# Interface mutations in a minibinder against an Acinetobacter DUF2750 protein

The target is a DUF2750 domain-containing protein from an unclassified Acinetobacter, and the binder is an 82-residue helical miniprotein. All structures and binding effects described here are computed rather than measured.

Target sequence: MSDFIVTEQQIKAILALDGESRYRHFIKEVVGKDEIWVLGTEDSWHLVGDENEDELLPIWPAKEYVQLYADSRNILDAKPFSVSLEDFMLKHVEGLLDDNLGIAVFMTPDGAGTTPSLKQFVGDI

Starting binder sequence: MRDREEYELDAYARRILRKYVRELFEAGMLNDEAILAYLRERAENAEDPREREAARFLVEWVKRKIERWEREERLGRWRRRR

The predicted pose of the binder on its target:
């Protein structure tokens, strides 16, 4: 009971942080846990667009946040996947560059998120 | 099988791999051939023997990852929902 309540309270508190604080939390968690979470299928990962038509890969620090995002957007044909930080940096950063894609860090159910450049992101890890 | 392909890196090896990837990325030079060449150079020439030992291990570790990714081919593809 208490563990469940604390975990839910932690998620709620983290989601209420401003973008800069959520970004710092994201970096700390992914470096510490050695994993990044995305939304996708076995064949491909979900992308989002911004107002400038740029395509972005949304990424999260934990499964629970991905699921909350997917639920809030009624995304039924995709699920959370984890990727090690090493795989992300070795393979997927290169893939993002090759396809001219950015990242959206820690998107909330309300659609807030941080969009650092890949250069800034790689520097912060 | 899984144990061979997924030997966990120790914390030091992780830190130096991330550092090398960051350096190549910032130089605009990150790709599979570049990371392997960089690792081989560090394995031979780094002043710190701990770094040389870790880089030698990382050459083989990264090679196995690249071979696995090439065999699977589906990873790293992005699409909007179909």
């Amino acid at each position: 009971m208490s563990d469940f309540i604390v975990t839910e309270q932690q998620i709620k508190a983290i989601l209420a942080l401003d973008g800069e604080s959520r970004y710092r939390h994201f970096i700390k968690e992914v470096v510490g846990k050695d994993e990044i979470w995305v939304l996708g299928t076995e064949d491909s990962w979900h992308l989002v667009g911004d107002e400038n038509e740029d395509e972005l890969l949304p990424i999260w620090p934990a499964k629970e946040y991905v699921q909350l995002y997917a639920d809030s957007r009624n995304i039924l044909d995709a699920k959370p996947f984890s990727v090690s930080l090493e795989d992300f940096m070795l393979k997927h950063v290169e893939g993002l560059l090759d396809d001219n894609l950015g990242i959206a860090v820690f998107m909330t159910p309300d659609g807030a998120g941080t969009t650092p450049s890949l250069k800034q992101f790689v520097g912060d890890i | 099988m899984r144990d061979r392909e997924e030997y966990e890196l120790d914390a030091y090896a992780r830190r130096i791999l991330r550092k090398y990837v960051r350096e190549l990325f910032e130089a605009g030079m990150l790709n599979d051939e570049a990371i392997l060449a960089y690792l081989r150079e560090r394995a031979e020439n780094a002043e710190d023997p701990r770094e040389r030992e870790a880089a030698r291990f990382l050459v083989e570790w990264v090679k196995r990852k690249i071979e696995r990714w090439e065999r699977e081919e589906r990873l790293g593809r992005w699409r909007r929902r179909r």

The site on the target is largely helical. Its hydrophobic residues, including Met89, Leu90, Val93, Leu97, Leu118 and Val122, lie among charged ones such as Asp34, Glu86, Asp87, Lys91, Glu94 and Lys119. The starting binder meets this surface with three helices, while its C-terminal tail reaches toward the target loop around Trp45. Each mutant is compared with the parent sequence, meaning the best design so far.

(1) The L75Q/R79Y mutant is predicted to bind about as well as the parent sequence, which is retained. Binder Gln75 loses the leucine's contacts with target Lys91, while Tyr79 leaves target Ser44 for Trp45 and Gly95. The pose shifts, and binder Trp78 releases target Gly95 and Asp99. These losses and gains may offset each other.

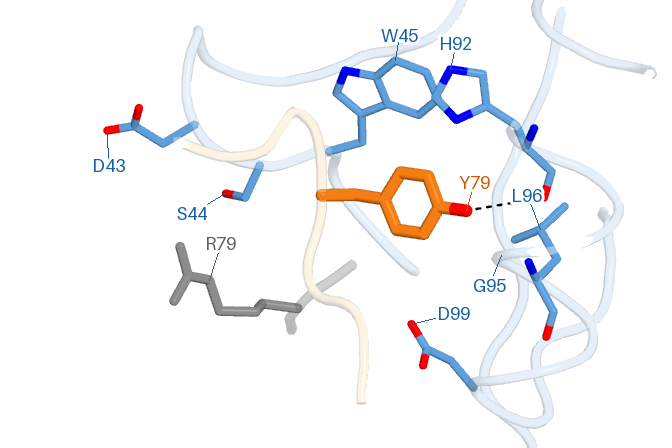
R79Y near target Trp45 and Gly95, with the old binder overlaid on the new pose, the old side chain gray, the new one orange and target residues blue. Only one of the repeated predictions is pictured each time, with dashes for its possible hydrogen bonds; a bond that most other predictions lack is treated as absent in the text.

(2) For predicted binding, L39F/W69F is beneficial, and both mutations are carried forward. In helix 3, binder Phe69 keeps the tryptophan's contacts with target Asp87, Leu90 and Lys91, while Phe39 in helix 2 makes no steady contact. Binder Leu30 now reaches target Val93, and Trp61 and Val62 reach Leu90, although binder Arg18 loses its salt bridge to target Glu86. Repacking around the hydrophobic patch may explain the gain.

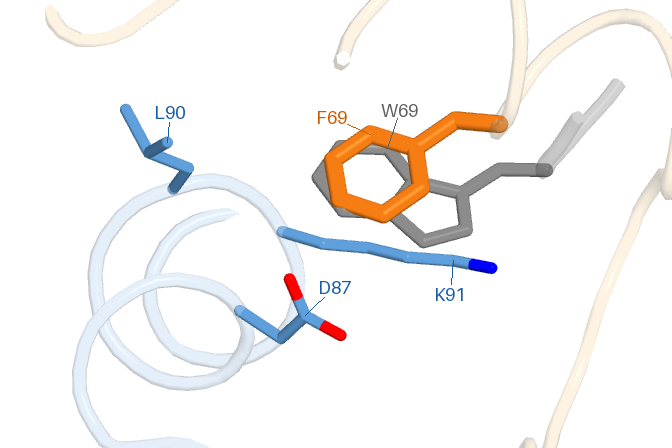
W69F beside target Asp87, Leu90 and Lys91.

(3) With R14Y/E26W/F69W/W78H in place, modelled binding stays about level, and the parent sequence stands. Binder Tyr14 trades salt bridges to target Asp34 and Glu86 for packing and a hydrogen bond to the Val31 backbone. Binder Trp26 rests on target Lys119, and Trp69 loses target Asp87. His78 gives up the tail's extensive contacts around target Trp45 and Leu96, suggesting that they are dispensable or compensated here.

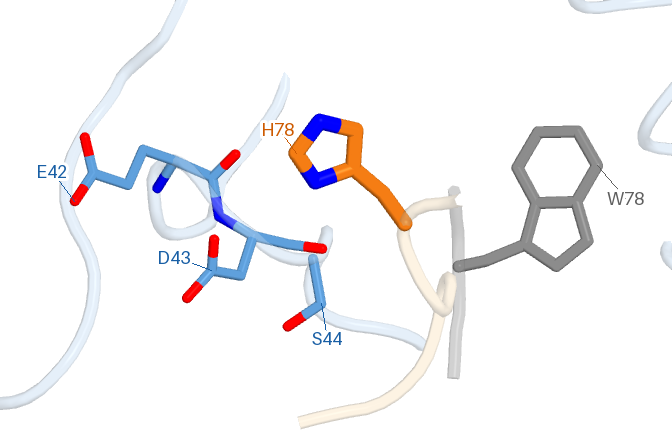
W78H with target Glu42, Asp43 and Ser44, the old binder overlaid on the new pose.

(4) Under R14K/I35L/L75N/R79Q, computed binding holds roughly steady, and nothing is adopted. Binder Lys14 keeps the salt bridge to target Asp34 but not to Glu86. Leu35 settles against target Leu90, Gln79 forms a backbone hydrogen bond with target Trp45, and position 75 remains disengaged. These modest exchanges appear to balance.

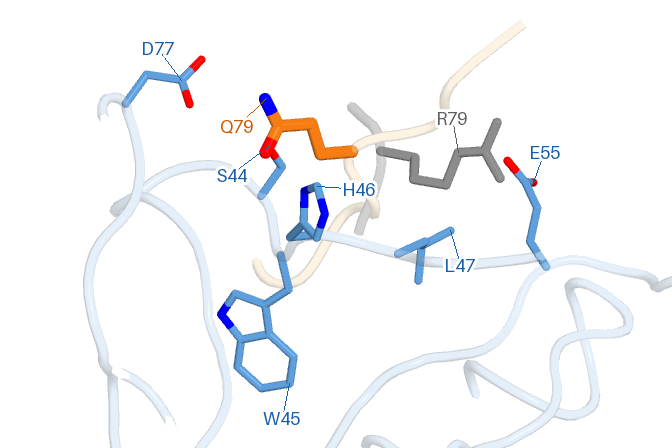
R79Q near target Ser44, Trp45 and Leu47.

(5) The N31Y/W78T mutant's predicted engagement with the target fades sharply, and it is discarded. No reliable complex emerges, so its contacts cannot be read. In the parent sequence, binder Trp78 lies among target Trp45, Leu96 and Leu101, whereas Asn31 only grazes target Glu94. Because mutant 3 tolerates losing Trp78, suspicion falls on position 31, in the loop before helix 2.

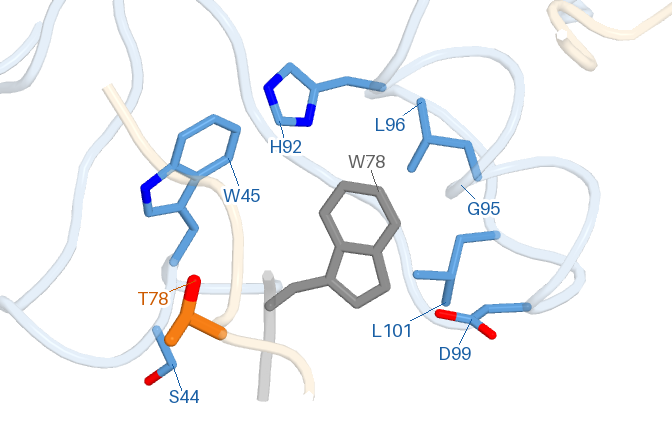
W78T overlaid on the earlier pose, near target Trp45, Leu96 and Asp99.

(6) Introducing R18E/V21S/R22H/R79Q greatly lowers predicted affinity, so the parent sequence is kept. The mutant cannot be placed with confidence. It alters three helix 1 residues that had covered target Met89, Val122 and Gly123, putting a polar serine at a hydrophobic contact and an acid near an acidic surface. These seem likelier causes than R79Q, which mutant 4 tolerates.

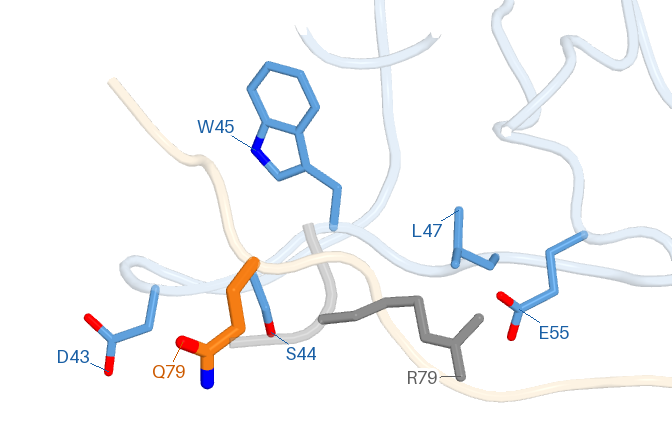
R79Q near target Ser44, Trp45 and Glu55.

(7) The R14K/L17M/E26D/V62H mutant is predicted to bind better and becomes the parent sequence. Binder Met17 extends from target Glu86 to Leu90, and Asp26 forms a salt bridge with target Lys119, which the glutamate scarcely reached. Lys14 keeps the bridge to target Asp34, and His62 keeps the contact with target Leu90. The added packing and charge pair plausibly help, though no mutation is isolated.

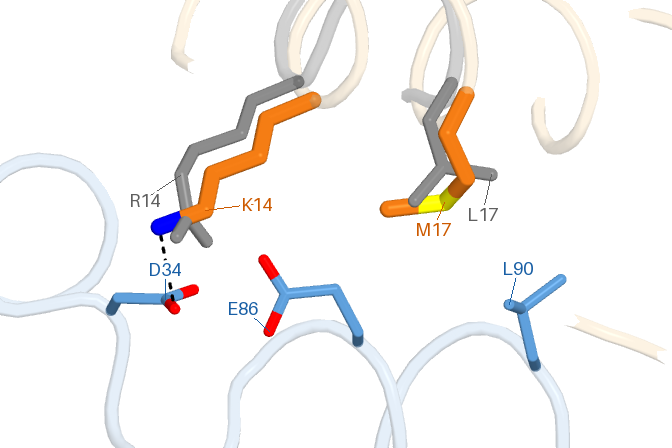
R14K and L17M beside target Asp34, Glu86 and Leu90.

(8) For modelled binding, N31D/W78Y is strongly detrimental, and the mutant is rejected. Binder Tyr78 touches target His92 in place of the tryptophan's partners, Trp45, Leu57, Gly95 and Leu96. Asp31 still only brushes target Glu94, but its neighbor Leu30 moves from target Val93 to Glu94. A second acid beside binder Asp32 may disturb this loop, even though Asp32 gains a salt bridge to target Lys91.

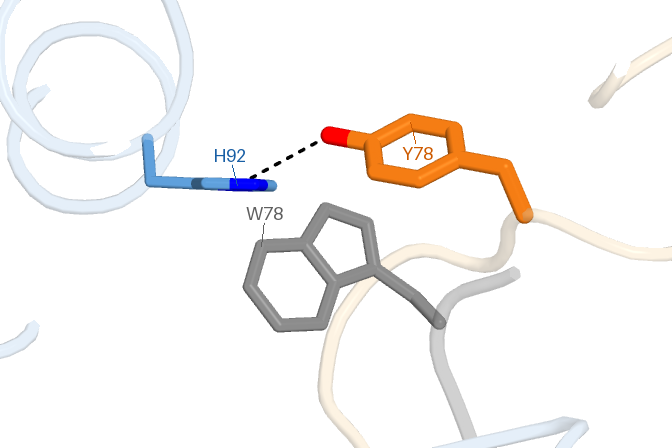
W78Y beside target His92, the old binder overlaid on the new pose.

(9) With M17L/R68L/F69I/R77M in place, predicted binding falls steeply, and the parent sequence remains. Binder Leu68 cannot form the arginine's salt bridge to target Asp87, and Ile69 also loses Asp87, keeping only Lys91. Leu17 preserves the methionine's contacts, and Met77 stays marginal. The release of target Asp87 by helix 3 is the most evident explanation.

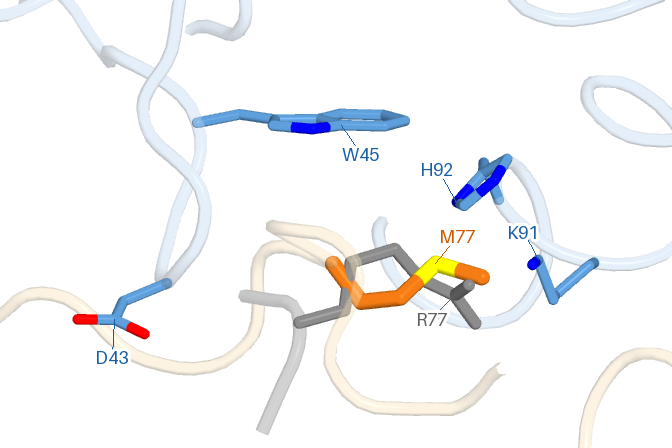
R77M near target Asp43, Trp45, Lys91 and His92.

(10) Under L30F/F69Y, computed binding deteriorates greatly, and neither mutation is kept. Binder Phe30 adds target Glu94 to the existing Val93 contact, while Tyr69 retains target Asp87 and Lys91 and hydrogen-bonds to the former. The contacts do not explain the loss.

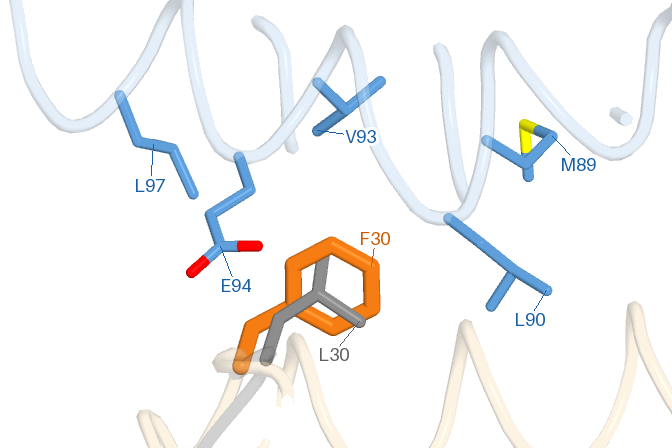
L30F beside target Val93 and Glu94.

(11) The K14R/W78F mutant's engagement with the target is expected to weaken, leaving the parent sequence in place. Binder Arg14 forms salt bridges with both target Asp34 and Glu86, but no longer packs against Glu86. The smaller Phe78 holds target Trp45 and Leu96 while losing Leu57 and Gly95. Either mutation could be responsible, and the extra salt bridge brings no net benefit.

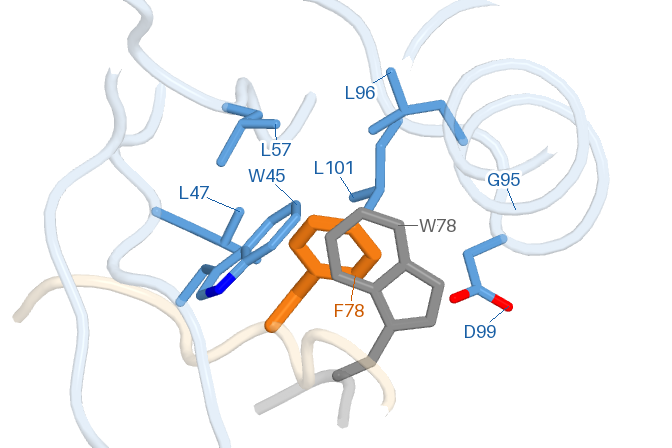
W78F among target Trp45, Leu57, Gly95 and Leu96.

(12) Introducing K65I/W78Y raises predicted affinity, and this mutant becomes the parent sequence. Binder Ile65 exchanges a salt bridge to target Asp87 for packing against Leu90 and Lys91. Binder Phe39 gains target Leu90 as Trp61 loses it, Phe69 reaches target His92, and Asp32 pairs with target Lys91. Since Tyr78 only skims target Asp99, the gain probably arises around position 65. Its tolerance here also casts further suspicion on N31D in mutant 8.

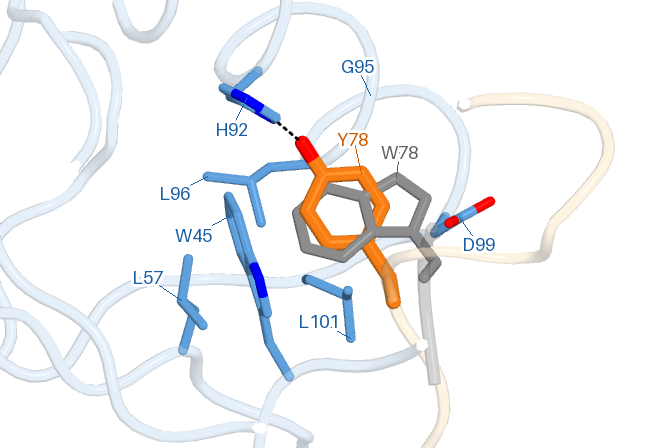
W78Y near target Trp45, Leu96 and Asp99.

(13) The V21A/W61R mutant is predicted to bind far worse and is set aside. Binder Ala21 still touches target Met89 but falls short of Leu90, while Arg61 replaces aromatic packing on target Glu86 with a salt bridge. Binder Phe39 and Ile65 also lose target Leu90. Uncovering this leucine probably costs more than the charge pair returns.

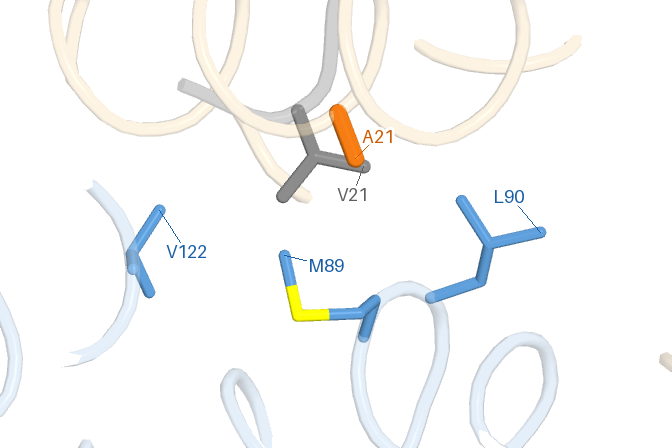
V21A near target Met89, Leu90 and Val122.

(14) For computed binding, F25L/F39W/R68N/R80Q is highly detrimental, and the parent sequence is unchanged. Binder Leu25 keeps target Lys119 and Val122 but loses Val93, Leu97 and Leu118, suggesting that it underfills the hydrophobic pocket. Trp39 loosens from target Leu90, and Asn68 drops the bridge to target Asp87. New polar contacts, from binder Gln80 to target Ser44 and binder Arg18 to target Asp34, evidently do not compensate.

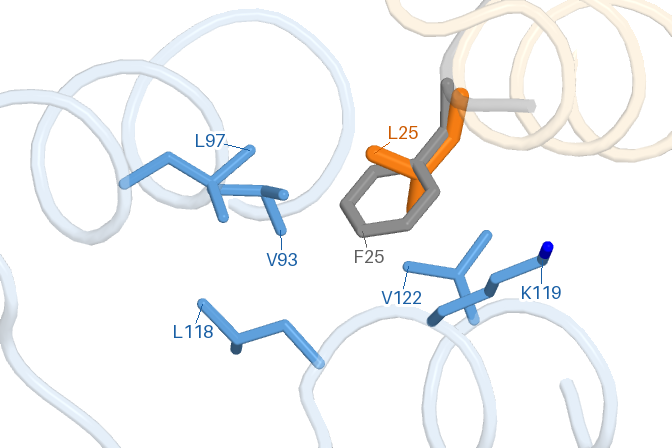
F25L among target Val93, Leu97, Leu118, Lys119 and Val122.

(15) With N31D/A34S in place, modelled binding drops sharply, and the mutant is discarded. No dependable pose is found. Binder Asn31 had only a glancing contact with target Glu94, and binder Ala34 had no steady partner, so lost contacts offer little explanation. Asn31 may instead shape the entry into helix 2, an idea consistent with mutants 5 and 8 but never tested alone.

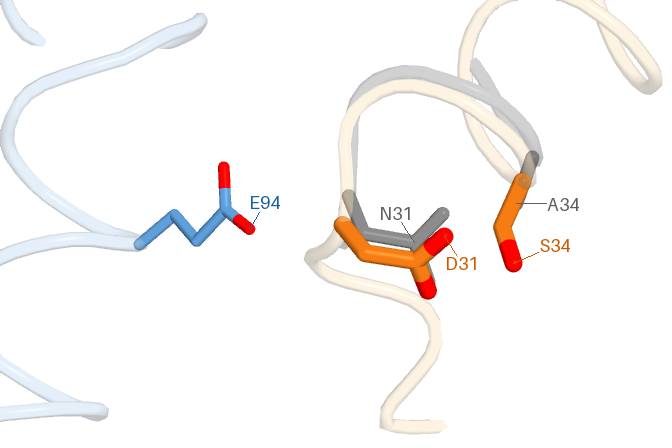
N31D and A34S overlaid on the earlier pose, near target Glu94.

(16) Under M17L/F69W/Y78W/R79E, predicted binding deteriorates severely, and the parent sequence stays. The complex is too uncertain to interpret. Three mutations restore starting residues, including binder position 17, which covered target Glu86 and Leu90, and position 69, which covered target Asp87, Lys91 and His92. Trp69 might no longer fit beside Ile65, or Glu79 might be repelled by the target's acidic loop.

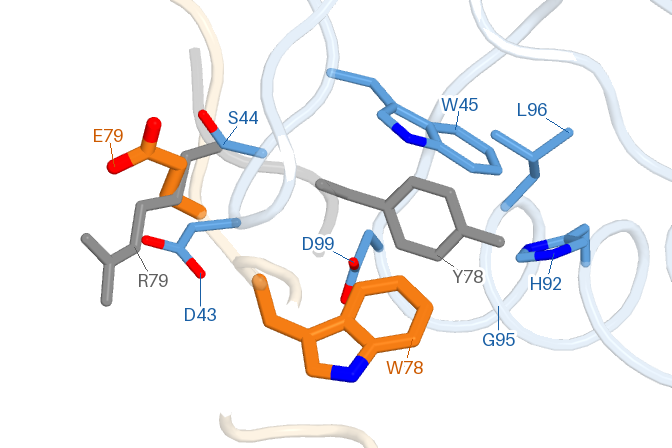
Y78W and R79E overlaid on the earlier pose, near target Ser44, Trp45 and Asp99.

(17) The F25N/L30M/I65V/L75N mutant's predicted engagement fades greatly, and it is not adopted. Binder Asn25 hydrogen-bonds to the backbone of target Lys119 but abandons Val93, Leu97 and Leu118. Met30 also loses target Val93, the shorter Val65 loses target Leu90, and position 75 remains free. Binder Arg22 leaves target Val122 and Gly123 as well. This broad loss of packing probably accounts for the decline.

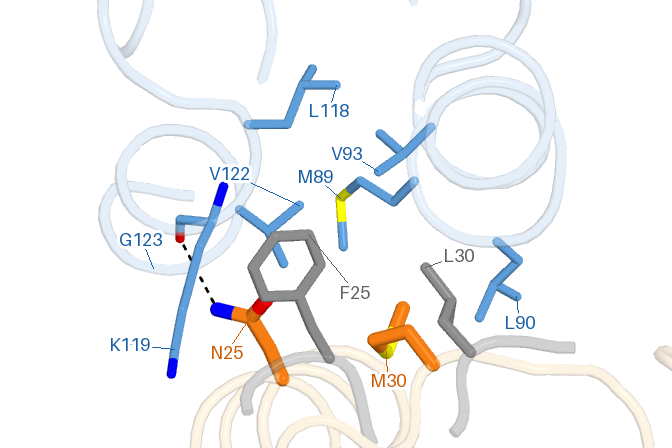
F25N and L30M near target Val93, Leu118, Lys119 and Val122.

(18) Introducing A27R/I35V substantially lowers expected affinity, so the parent sequence is retained. The mutant yields no trustworthy binding mode. Binder Ile35 had rested on target Leu90, whereas Ala27 made no steady contact. Valine may be too short where leucine suffices in mutant 4, although the bulky arginine could instead disrupt the end of helix 1.

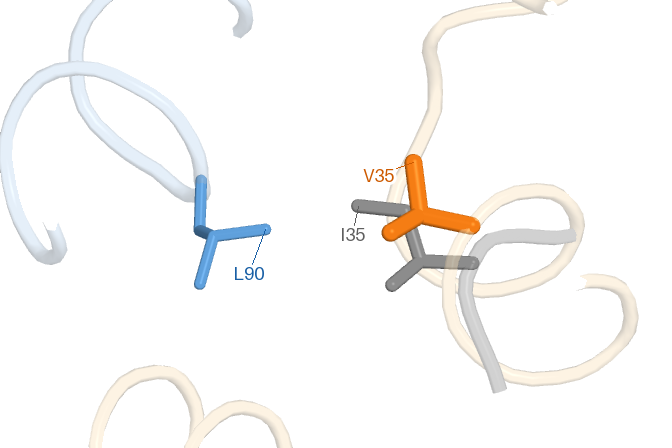
I35V overlaid on the earlier pose, beside target Leu90.

(19) The R18K/V21L/W61H/R80T mutant is predicted to bind much worse and is rejected. Binder Leu21 keeps target Leu90 but loses Met89, and Lys18 loosens from target Ile125. His61 adds a hydrogen bond to target Glu86, while Thr80 merely grazes target Asp99. Binder Lys14, Arg22 and Ile35 also lose contacts, suggesting that the larger residue at position 21 unsettles helix 1.

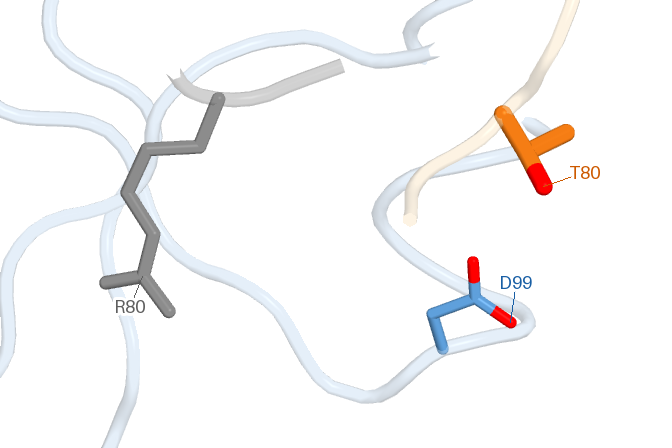
R80T near target Asp99, the old binder overlaid on the new pose.

The best design is mutant 12, which carries R14K/L17M/E26D/L39F/V62H/K65I/W69F/W78Y relative to the start. It is predicted to bind far better than the starting binder, with a confidently modelled interface.

Final binder sequence: MRDREEYELDAYAKRIMRKYVRELFDAGMLNDEAILAYFRERAENAEDPREREAARFLVEWHKRIIERFEREERLGRYRRRR

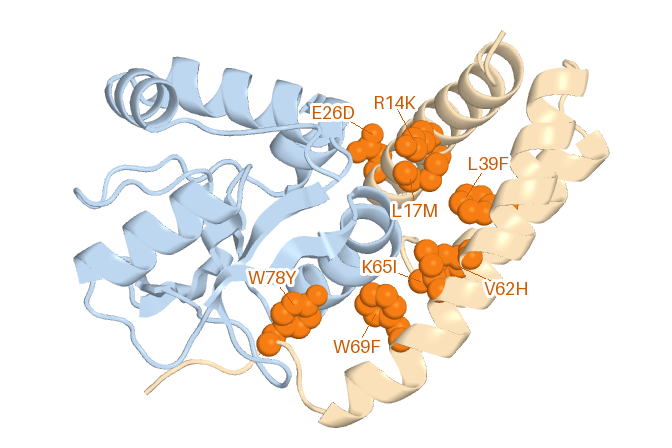
The final complex, with the target pale blue, the binder pale orange and side chains that differ from the start as orange spheres.

Since mutations always come in groups, the preferences at individual positions are inferences. Above all, the predictions favor close packing around target Leu90, supplied by binder Met17, Val21, Ile35, Phe39, His62 and Ile65. Size appears to matter: valine suits position 21, where it also covers target Met89, and isoleucine suits positions 35 and 65. A second hydrophobic patch favors phenylalanine at binder position 25, against target Val93, Leu97, Leu118 and Val122, with Leu30 alongside.

At the rim, the predictions favor complementary charges, with binder Lys14, Asp26, Asp32 and Arg68 pairing with target Asp34, Lys119, Lys91 and Asp87, respectively. They also favor aromatic packing by binder Trp61 on target Glu86 and by binder Phe69 on target Asp87, Lys91 and His92, while binder Arg18 and Arg22 cover the target's C-terminal end. Firm contacts from the binder's tail appear optional. The changes to avoid are shrinking Phe25, resizing Val21, replacing Asn31, removing the charge of Arg68, and giving up hydrophobic packing for an extra hydrogen bond or salt bridge.